Designing a minibinder against the chaperone PapD

The target was the chaperone protein PapD from Morganellaceae, possibly a single domain of it: MTFFKKVISVVLLSGVMTQAHAVLGIDRTRIILNQADGGTSVVVDNQDKTSSFLAQTWIETAKGDKLTNSLVALPFLQKIGPLQKKQIKITHMEGLNTLPQDRESLLYFNVLGIPPQGKEANVVQFTIQSRLKLFYRPKGINYPLSADKDFQQDLKVAKQGGSLKLTNPTPFNIIVTNINVDRSKDNQFPETVVTPFSDAVVTLKNSSLNSFEVAYIDDFGGLKFNKYQCDSSQSCQLLPQAKK

The starting design was a 93-residue minibinder: MKRKLNIEARFFFGGDVVTVEADNILEEELELVKKKFDIKILSIKKNKKDGSLKVKFLLKKKDVIKFIKFVAKEFKGNVNFHLIHNVEHKIKL

Predicted structure:
């Protein structure tokens, strides 16, 4: 029990998840991979002053299927010494054209930090993994991106029987992280990915609201808000946005 | 109660709530968790061979530390914790 309490106290800042000794650092919050660029590199760093970690990396679909013939993260496994930085290359493979060519694919890049082999019995096992969104954009996407307007501003909203219908008319994934008018309360809103050319229905605790914000994540990992005002026809209009 | 496999508890961090996937949890263990914590169950799948469950649920971020302490103590350390950071937006380091 005493030993267990020591382990628990070291790990139980999990609500902060910023303990440098337990997490491999990554140089970005998401990866945008354009087909035209041929690949990209991600930097992983060991912020621990004394321990080495093995970095295990892979790319998977939303369902958890590991990619092996379209995109691959290399090397699959590498040692990172104390305070060292290493690169992982995301490489196009010959099966890249098996992904849809008219829309963005949302994939996930994973880094699992594997600690040195433990010598102590009775230690509760903790592993720490970083999972980043990887957005693959083929050349066939027919949508001109603009520095002046986030494509997530094209998200359409309508009220639907006590819920909201979110419609994504773009070839990109729109990441909705919150719909929040009462920011003082824990609303337990799970992240919603509105996939290309699709819609999603989300339930609100307060279905009588006619004015609200929809939070999304932009291409640079920034938290942004679309403000909507609904009319009596259940249609909701995007209100004017400040320039970036 | 005899246990063949540890509970594998995966915590997915990245939003206002934490998604937890618990494998190899027993029905009576899940009931204890439900009594102690305000969780929203998303799915339950029962393994017909041993009666263990695969459960997904939402847990308030503020409850994570208390949850880990409770589960580790109550289930006598028969649990492995996997902390997965879904890197989505600003994470305080």

The site centered on the target strand running from V124 to K133. Binder residues F81, L83, H85 and V87 paired with it through backbone hydrogen bonds, while the side chains of I68, F81 and L83 gathered around target F126. In the following loop, binder E88 formed salt bridges with target R30 and K133, close to the like-charged E191. All structures and binding outcomes described here were computed, not measured.

Each step was compared with the parent, the best design up to then. Substitutions always refer to the binder.

The first step, I65E/K69D/I84A, gave a predicted loss. The two helix positions had no steady contact with the target before or after. On the pairing strand, I84 had rested against target Q129 and R131, whereas alanine reached only Q129. That lost surface may have mattered, although the binder also moved.

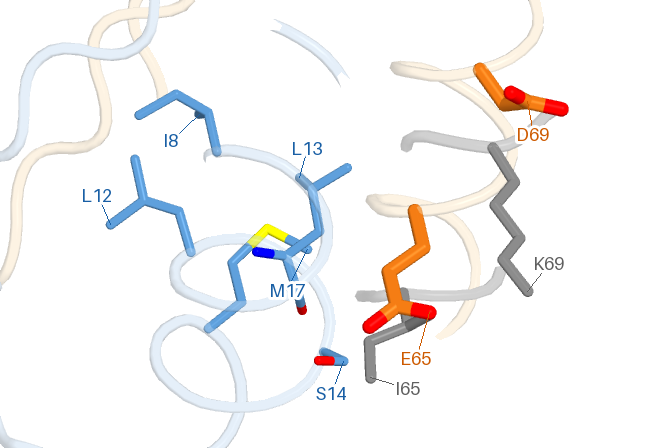
I65E/K69D with target I8, L12, L13 and M17, showing old side chains in gray, new ones in orange and target residues in blue. Here and below, any dashes link polar atoms that lie close in one sampled model; the discussion ignores those that don't recur across predictions.

With I68L/I84H/E88V, predicted binding was much weaker. No reliable bound arrangement emerged, so the new contacts were unknown. Valine could not have supplied the salt bridges to target R30 and K133, but the residues facing F126 and Q129 had changed too.

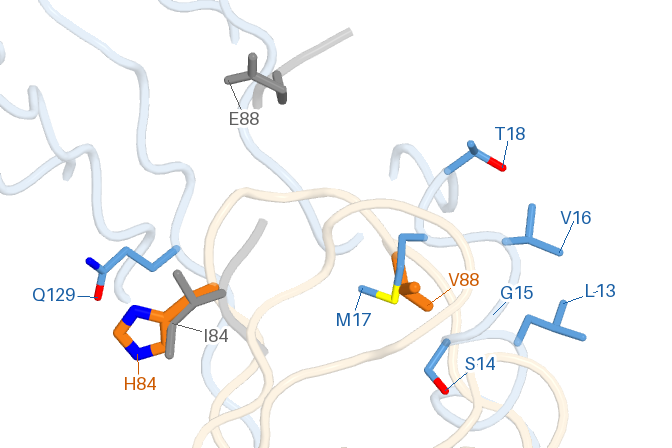
E88V and I84H, overlaid on the parent's pose, with target L13, M17 and Q129.

F13Y/F81Y/E88D was computed to be strongly unfavorable. In a shifted binder, Y81 kept its backbone bonds and its contact with target F126 but lost V124. D88 retained both salt bridges but no longer lay against I217, and loop residue Y13 only grazed target Q188 to E191. A hydroxyl at 81 may have suited its nonpolar surroundings poorly.

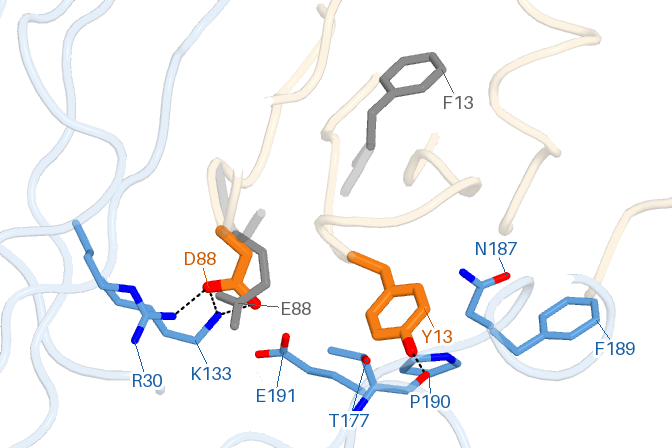
E88D and F13Y with target R30, K133, P190 and E191.

V17N/E88S/H89S produced a large predicted loss. The binder could not be placed with confidence. The serines removed the charge that had engaged target R30 and K133 and the ring that had lain against I217, both plausible costs. V17 had made no steady target contact.

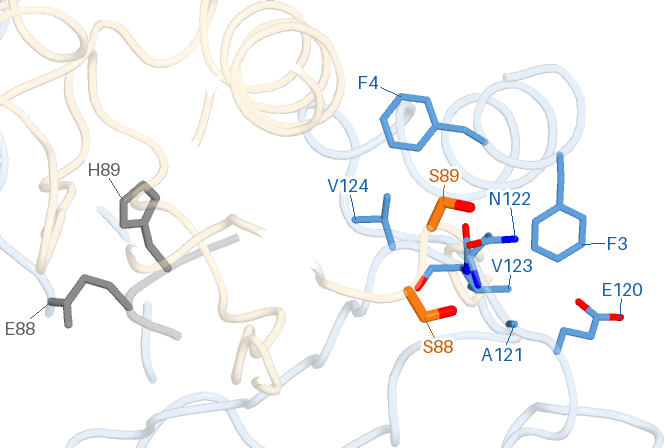
E88S/H89S, overlaid on the parent's pose, with target F3, F4 and E120 to V124.

Predicted binding was reduced by L58A/H82A/V87A. A82 could not make the histidine's hydrogen bond to target T127. A87 still touched L132 but lost T29 and the backbone bond to R131, suggesting that this loop position needed more bulk. Position 58 stayed away from the interface.

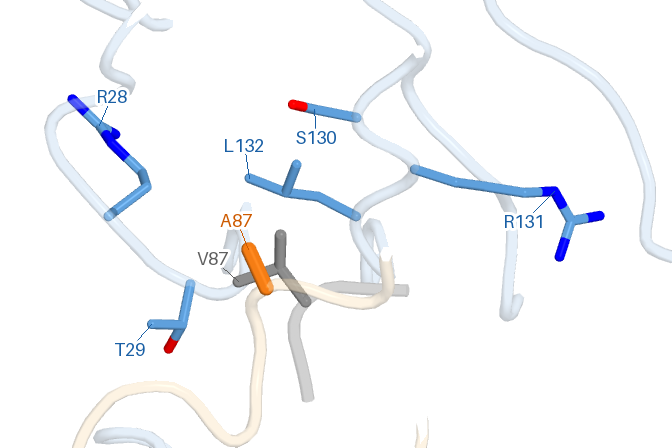
V87A with target T29, R131 and L132.

G15R/V87L/E88D gave a predicted gain. Loop residue R15 reached target P190, which glycine had not. L87 preserved the contacts with T29 and L132, and D88 those with R30, K133 and I217. The binder resettled, bringing its F11 against target F3 and F4, though its H82 lost the bond to T127. The added nonpolar contact may have helped, but no single substitution could be credited. This design became the parent.

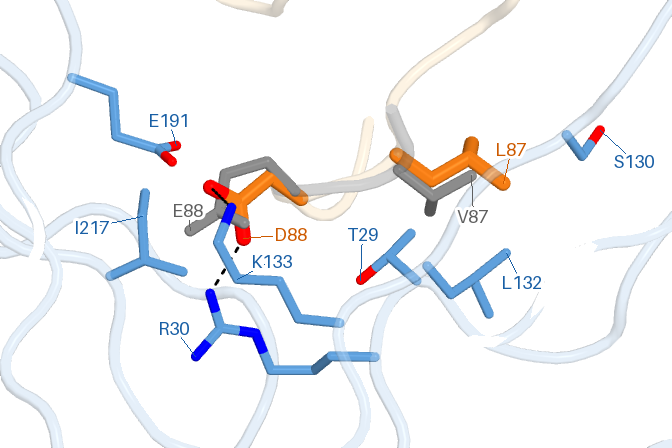
E88D and V87L with target T29, R30, L132, K133 and I217.

F57Y/V79I/N80A was predicted to be very harmful. At the start of the pairing strand, I79 added a backbone bond to target V123. Position 80 only brushed Q125 in either form, and 57 remained outside the interface. These local changes did not explain the result, but the binder moved and its F11 left target F3 and F4.

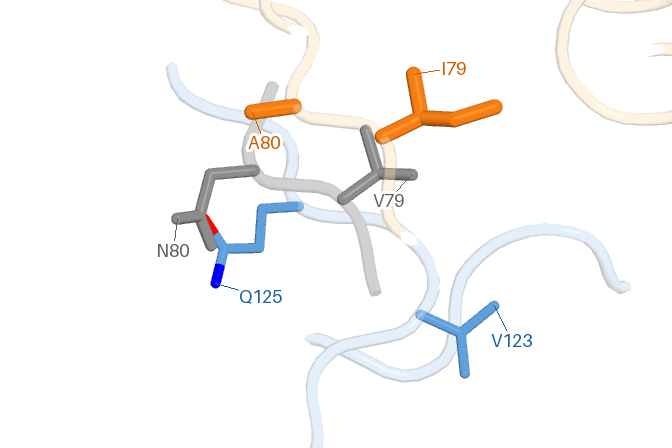
V79I/N80A with target V123 and Q125.

After F81M/L83I/K90F, predicted binding was far weaker. M81 kept the phenylalanine's contacts, but I83 traded target F4 and F126 for I128. Loop residue F90 lay against T29 and gave up the backbone bond to G221. Binder F11 and K61 also left target F3, so the strand pairing apparently could not compensate for the lost peripheral contacts.

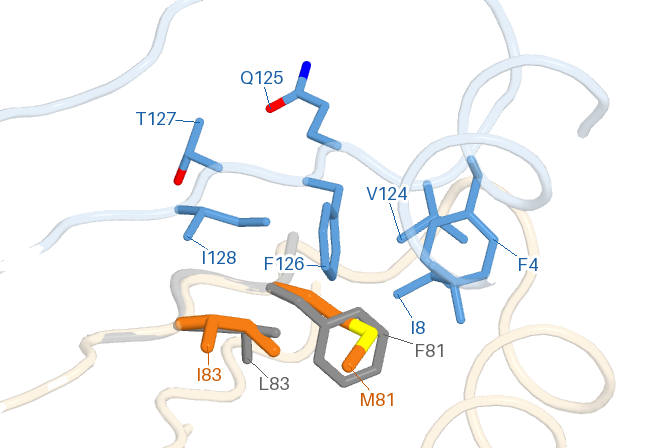
L83I and F81M with target F4, V124, F126 and I128.

G77I/N86T/K90N was computed to be unfavorable. N90 gained hydrogen bonds to target T29 and the F220 backbone, and loop residue I77 barely reached V123. On the strand, the shorter T86 lost the asparagine's hydrogen bond to target R131, a loss that may have outweighed the new bonds.

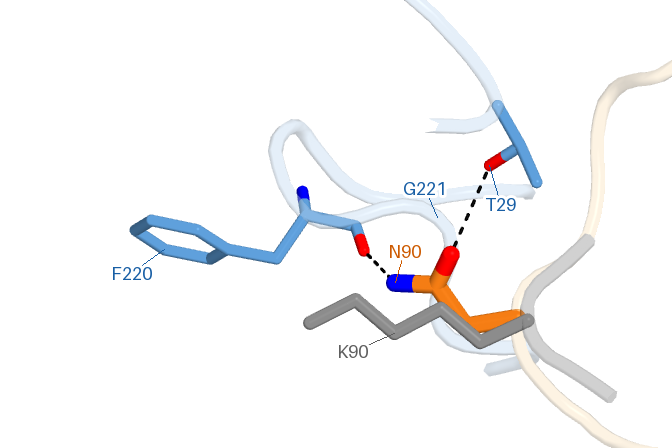
K90N with target T29, F220 and G221.

A large predicted loss followed F81W/D88M/H89T. The bulkier W81 lost target V124 and the backbone bond to Q125. Uncharged M88 lay against G25 with no salt bridges, and T89 left L223. Both ends of the paired segment had thus lost anchors, which probably accounted for the binder's displacement.

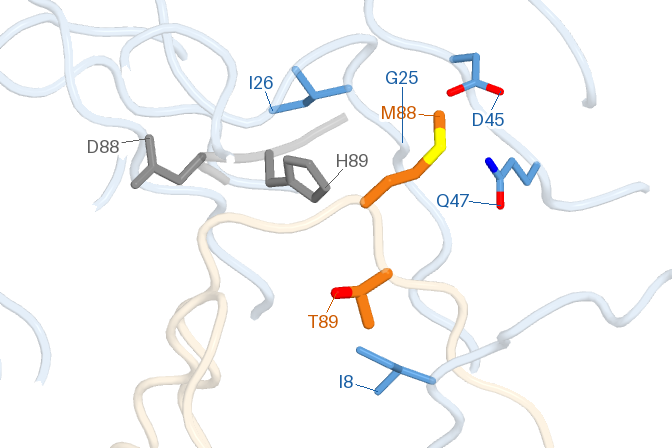
D88M/H89T, with the parent overlaid on the new pose, near target G25, I26 and D45.

R15F/H85W/L87W left predicted binding essentially unchanged. F15 met target P190 as arginine had. W85 extended its reach from F4 to F3 and V7, and W87 added F4 and a hydrogen bond to S130. There was evidently room for large rings, but binder F11, V64 and I65 lost contacts with the same target helix, perhaps cancelling the benefit. The parent was kept.

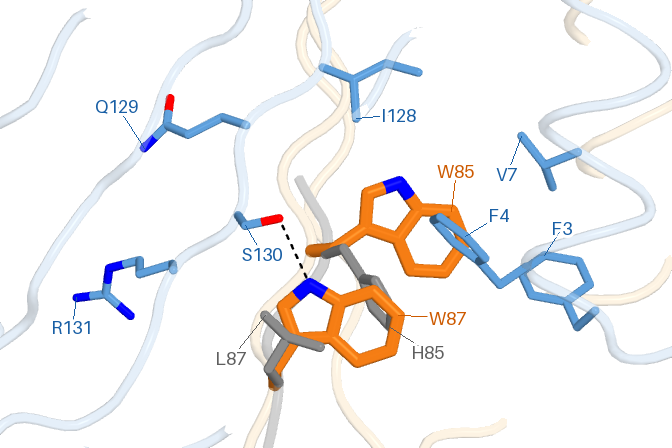
L87W and H85W with target F3, F4, V7 and S130.

With L83F/H85M/H89D, predicted binding was weaker. F83 kept target F126 and exchanged F4 for V7, M85 retained the histidine's contacts, and D89 moved from L223 to I217. Binder V64, I68 and L87 lost contacts elsewhere, so the larger residue at 83 may have disturbed the fit of its neighbors.

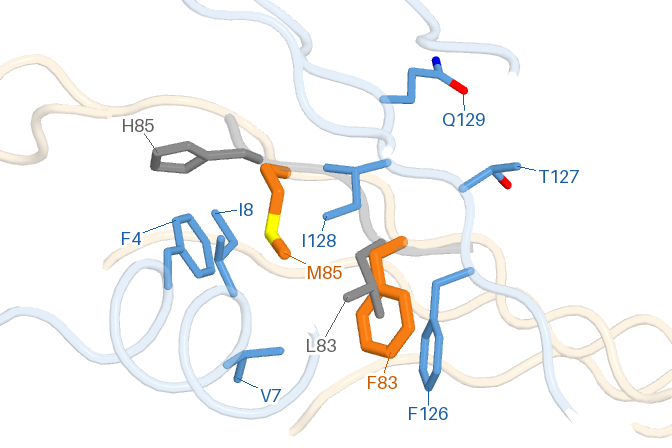
L83F/H85M with target F4, V7 and F126.

D16E/D88E/H89F was computed to be highly unfavorable. E88 kept both salt bridges but lost target I217, F89 left L223, and E16 made no steady contact. The binder shifted away from target F3 and F4. Preserving the charge at 88 was therefore not enough to preserve the fit.

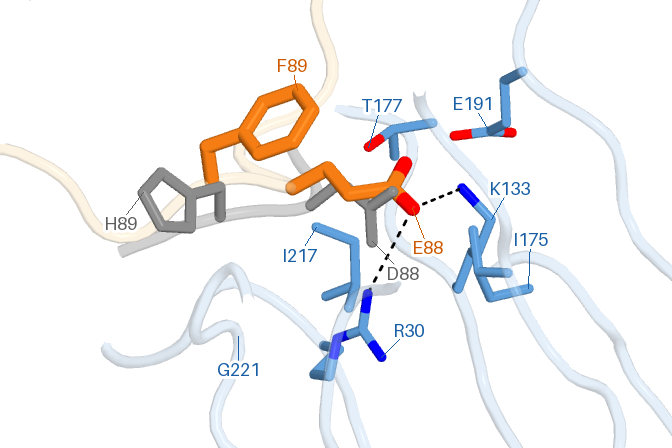
D88E/H89F with target R30, K133, I217 and G221.

Predicted binding was improved by D16K/V79I/H85F. F85 kept its backbone bonds and the contact with target F4, and added V7 and I128, a nonpolar patch well suited to a phenyl ring. I79 again paired with target V123, while K16 had no steady contact. Filling the patch was a plausible cause, though V79I and D16K could have contributed. This design became the parent.

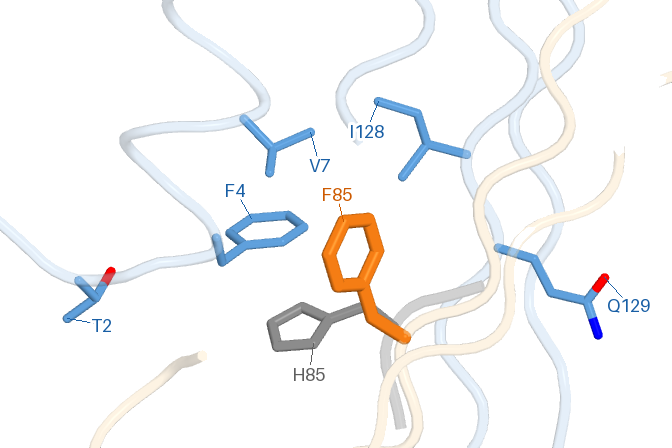
H85F with target F4, V7 and I128.

F81Y/F85M/L93M brought a large predicted loss. M85 held its backbone bonds but gave up target F4, V7 and I128, consistent with a ring filling that patch better. Y81 kept its contacts this time, although neighboring N80 lost its hydrogen bonds to target Q125 and T127. Terminal M93 made no steady contact.

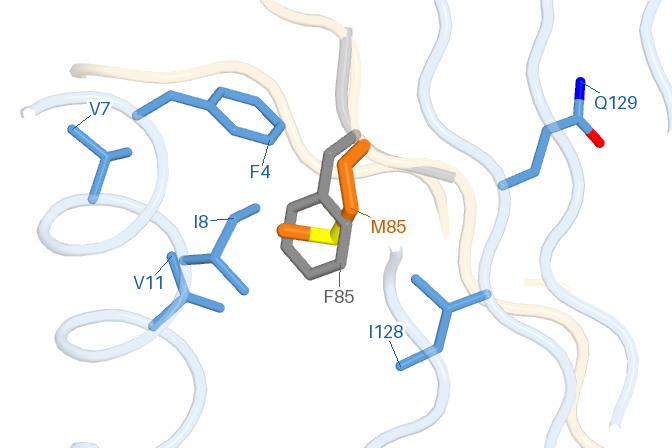
F85M with target F4, V7 and I128.

R10K/N80F/K90L was predicted to be strongly harmful. K10 no longer placed a positive charge near target R131. However, F80 could only rest against Q125, where asparagine had hydrogen bonded to Q125 and T127, and L90 lost the backbone bond to G221. Those polar losses probably outweighed any relief from repulsion.

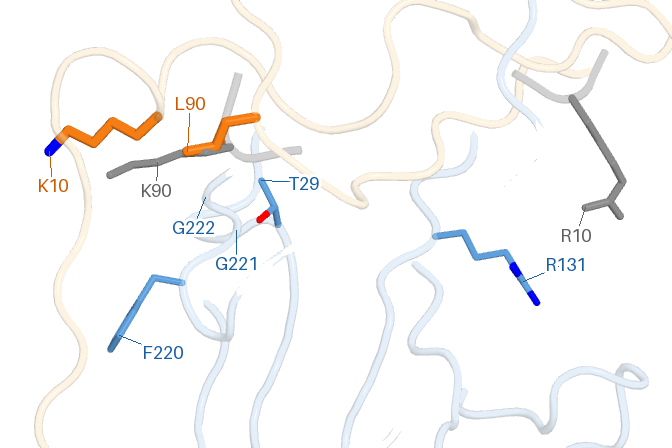
K90L and R10K with target T29, R131 and G221.

For I79Q/L83K/K90R, predicted binding was sharply reduced. No dependable complex was obtained. L83 had lain against target F126, where burying a lysine would be expected to be costly, but the changes at 79 and 90, whose backbones had bonded to the target, could not be excluded.

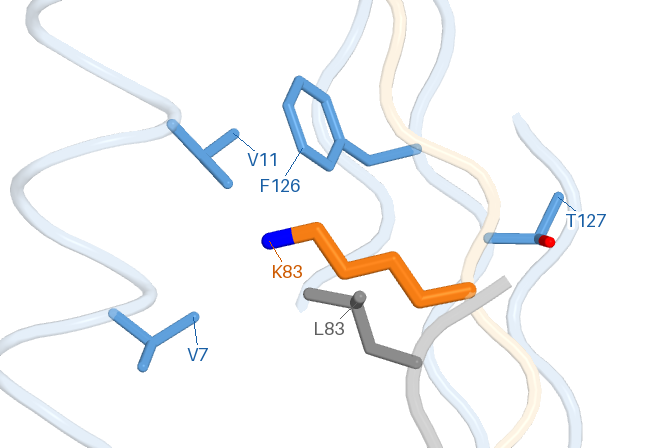
L83K, overlaid on the parent's pose, with target V7, V11 and F126.

The best design overall carried G15R/V87L/E88D and D16K/V79I/H85F. Its modelled interface was confident, and its predicted binding was much stronger than that of the starting design.

Its sequence was: MKRKLNIEARFFFGRKVVTVEADNILEEELELVKKKFDIKILSIKKNKKDGSLKVKFLLKKKDVIKFIKFVAKEFKGNINFHLIFNLDHKIKL

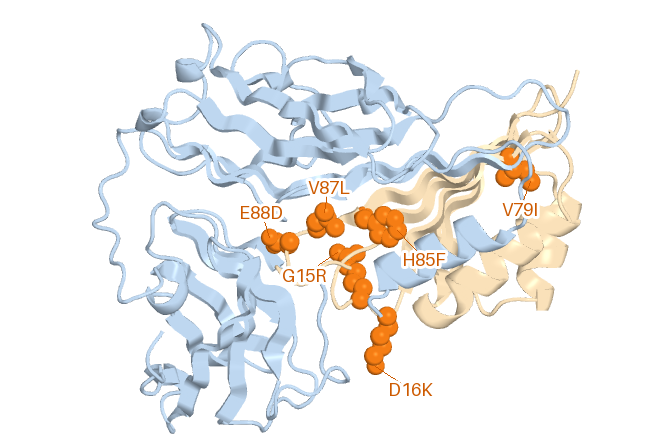
The final complex, with the target pale blue, the binder pale orange and side chains that differ from the start as orange spheres.

Because substitutions came in groups, preferences at single positions remained inferences. The predictions favored a binder strand from 79 to 87 paired with target V123 to R131. Along it they favored nonpolar side chains: phenylalanine at 81 against V124 and F126, leucine at 83 against F126, an aromatic ring at 85 against F4, V7 and I128, and leucine at 87 against T29 and L132. Between these, asparagines at 80 and 86 supplied hydrogen bonds, and isoleucine at 84 covered Q129 and R131. Beyond the strand they favored an acid at 88, aspartate in the best design, for target R30 and K133, followed by H89 near I217 and L223 and K90 bonded through its backbone to G221.

The predictions argued against removing the charge at 88, replacing F81, L83 or H89, trimming 84 or 87 to alanine, and moving the binder off target F3 and F4.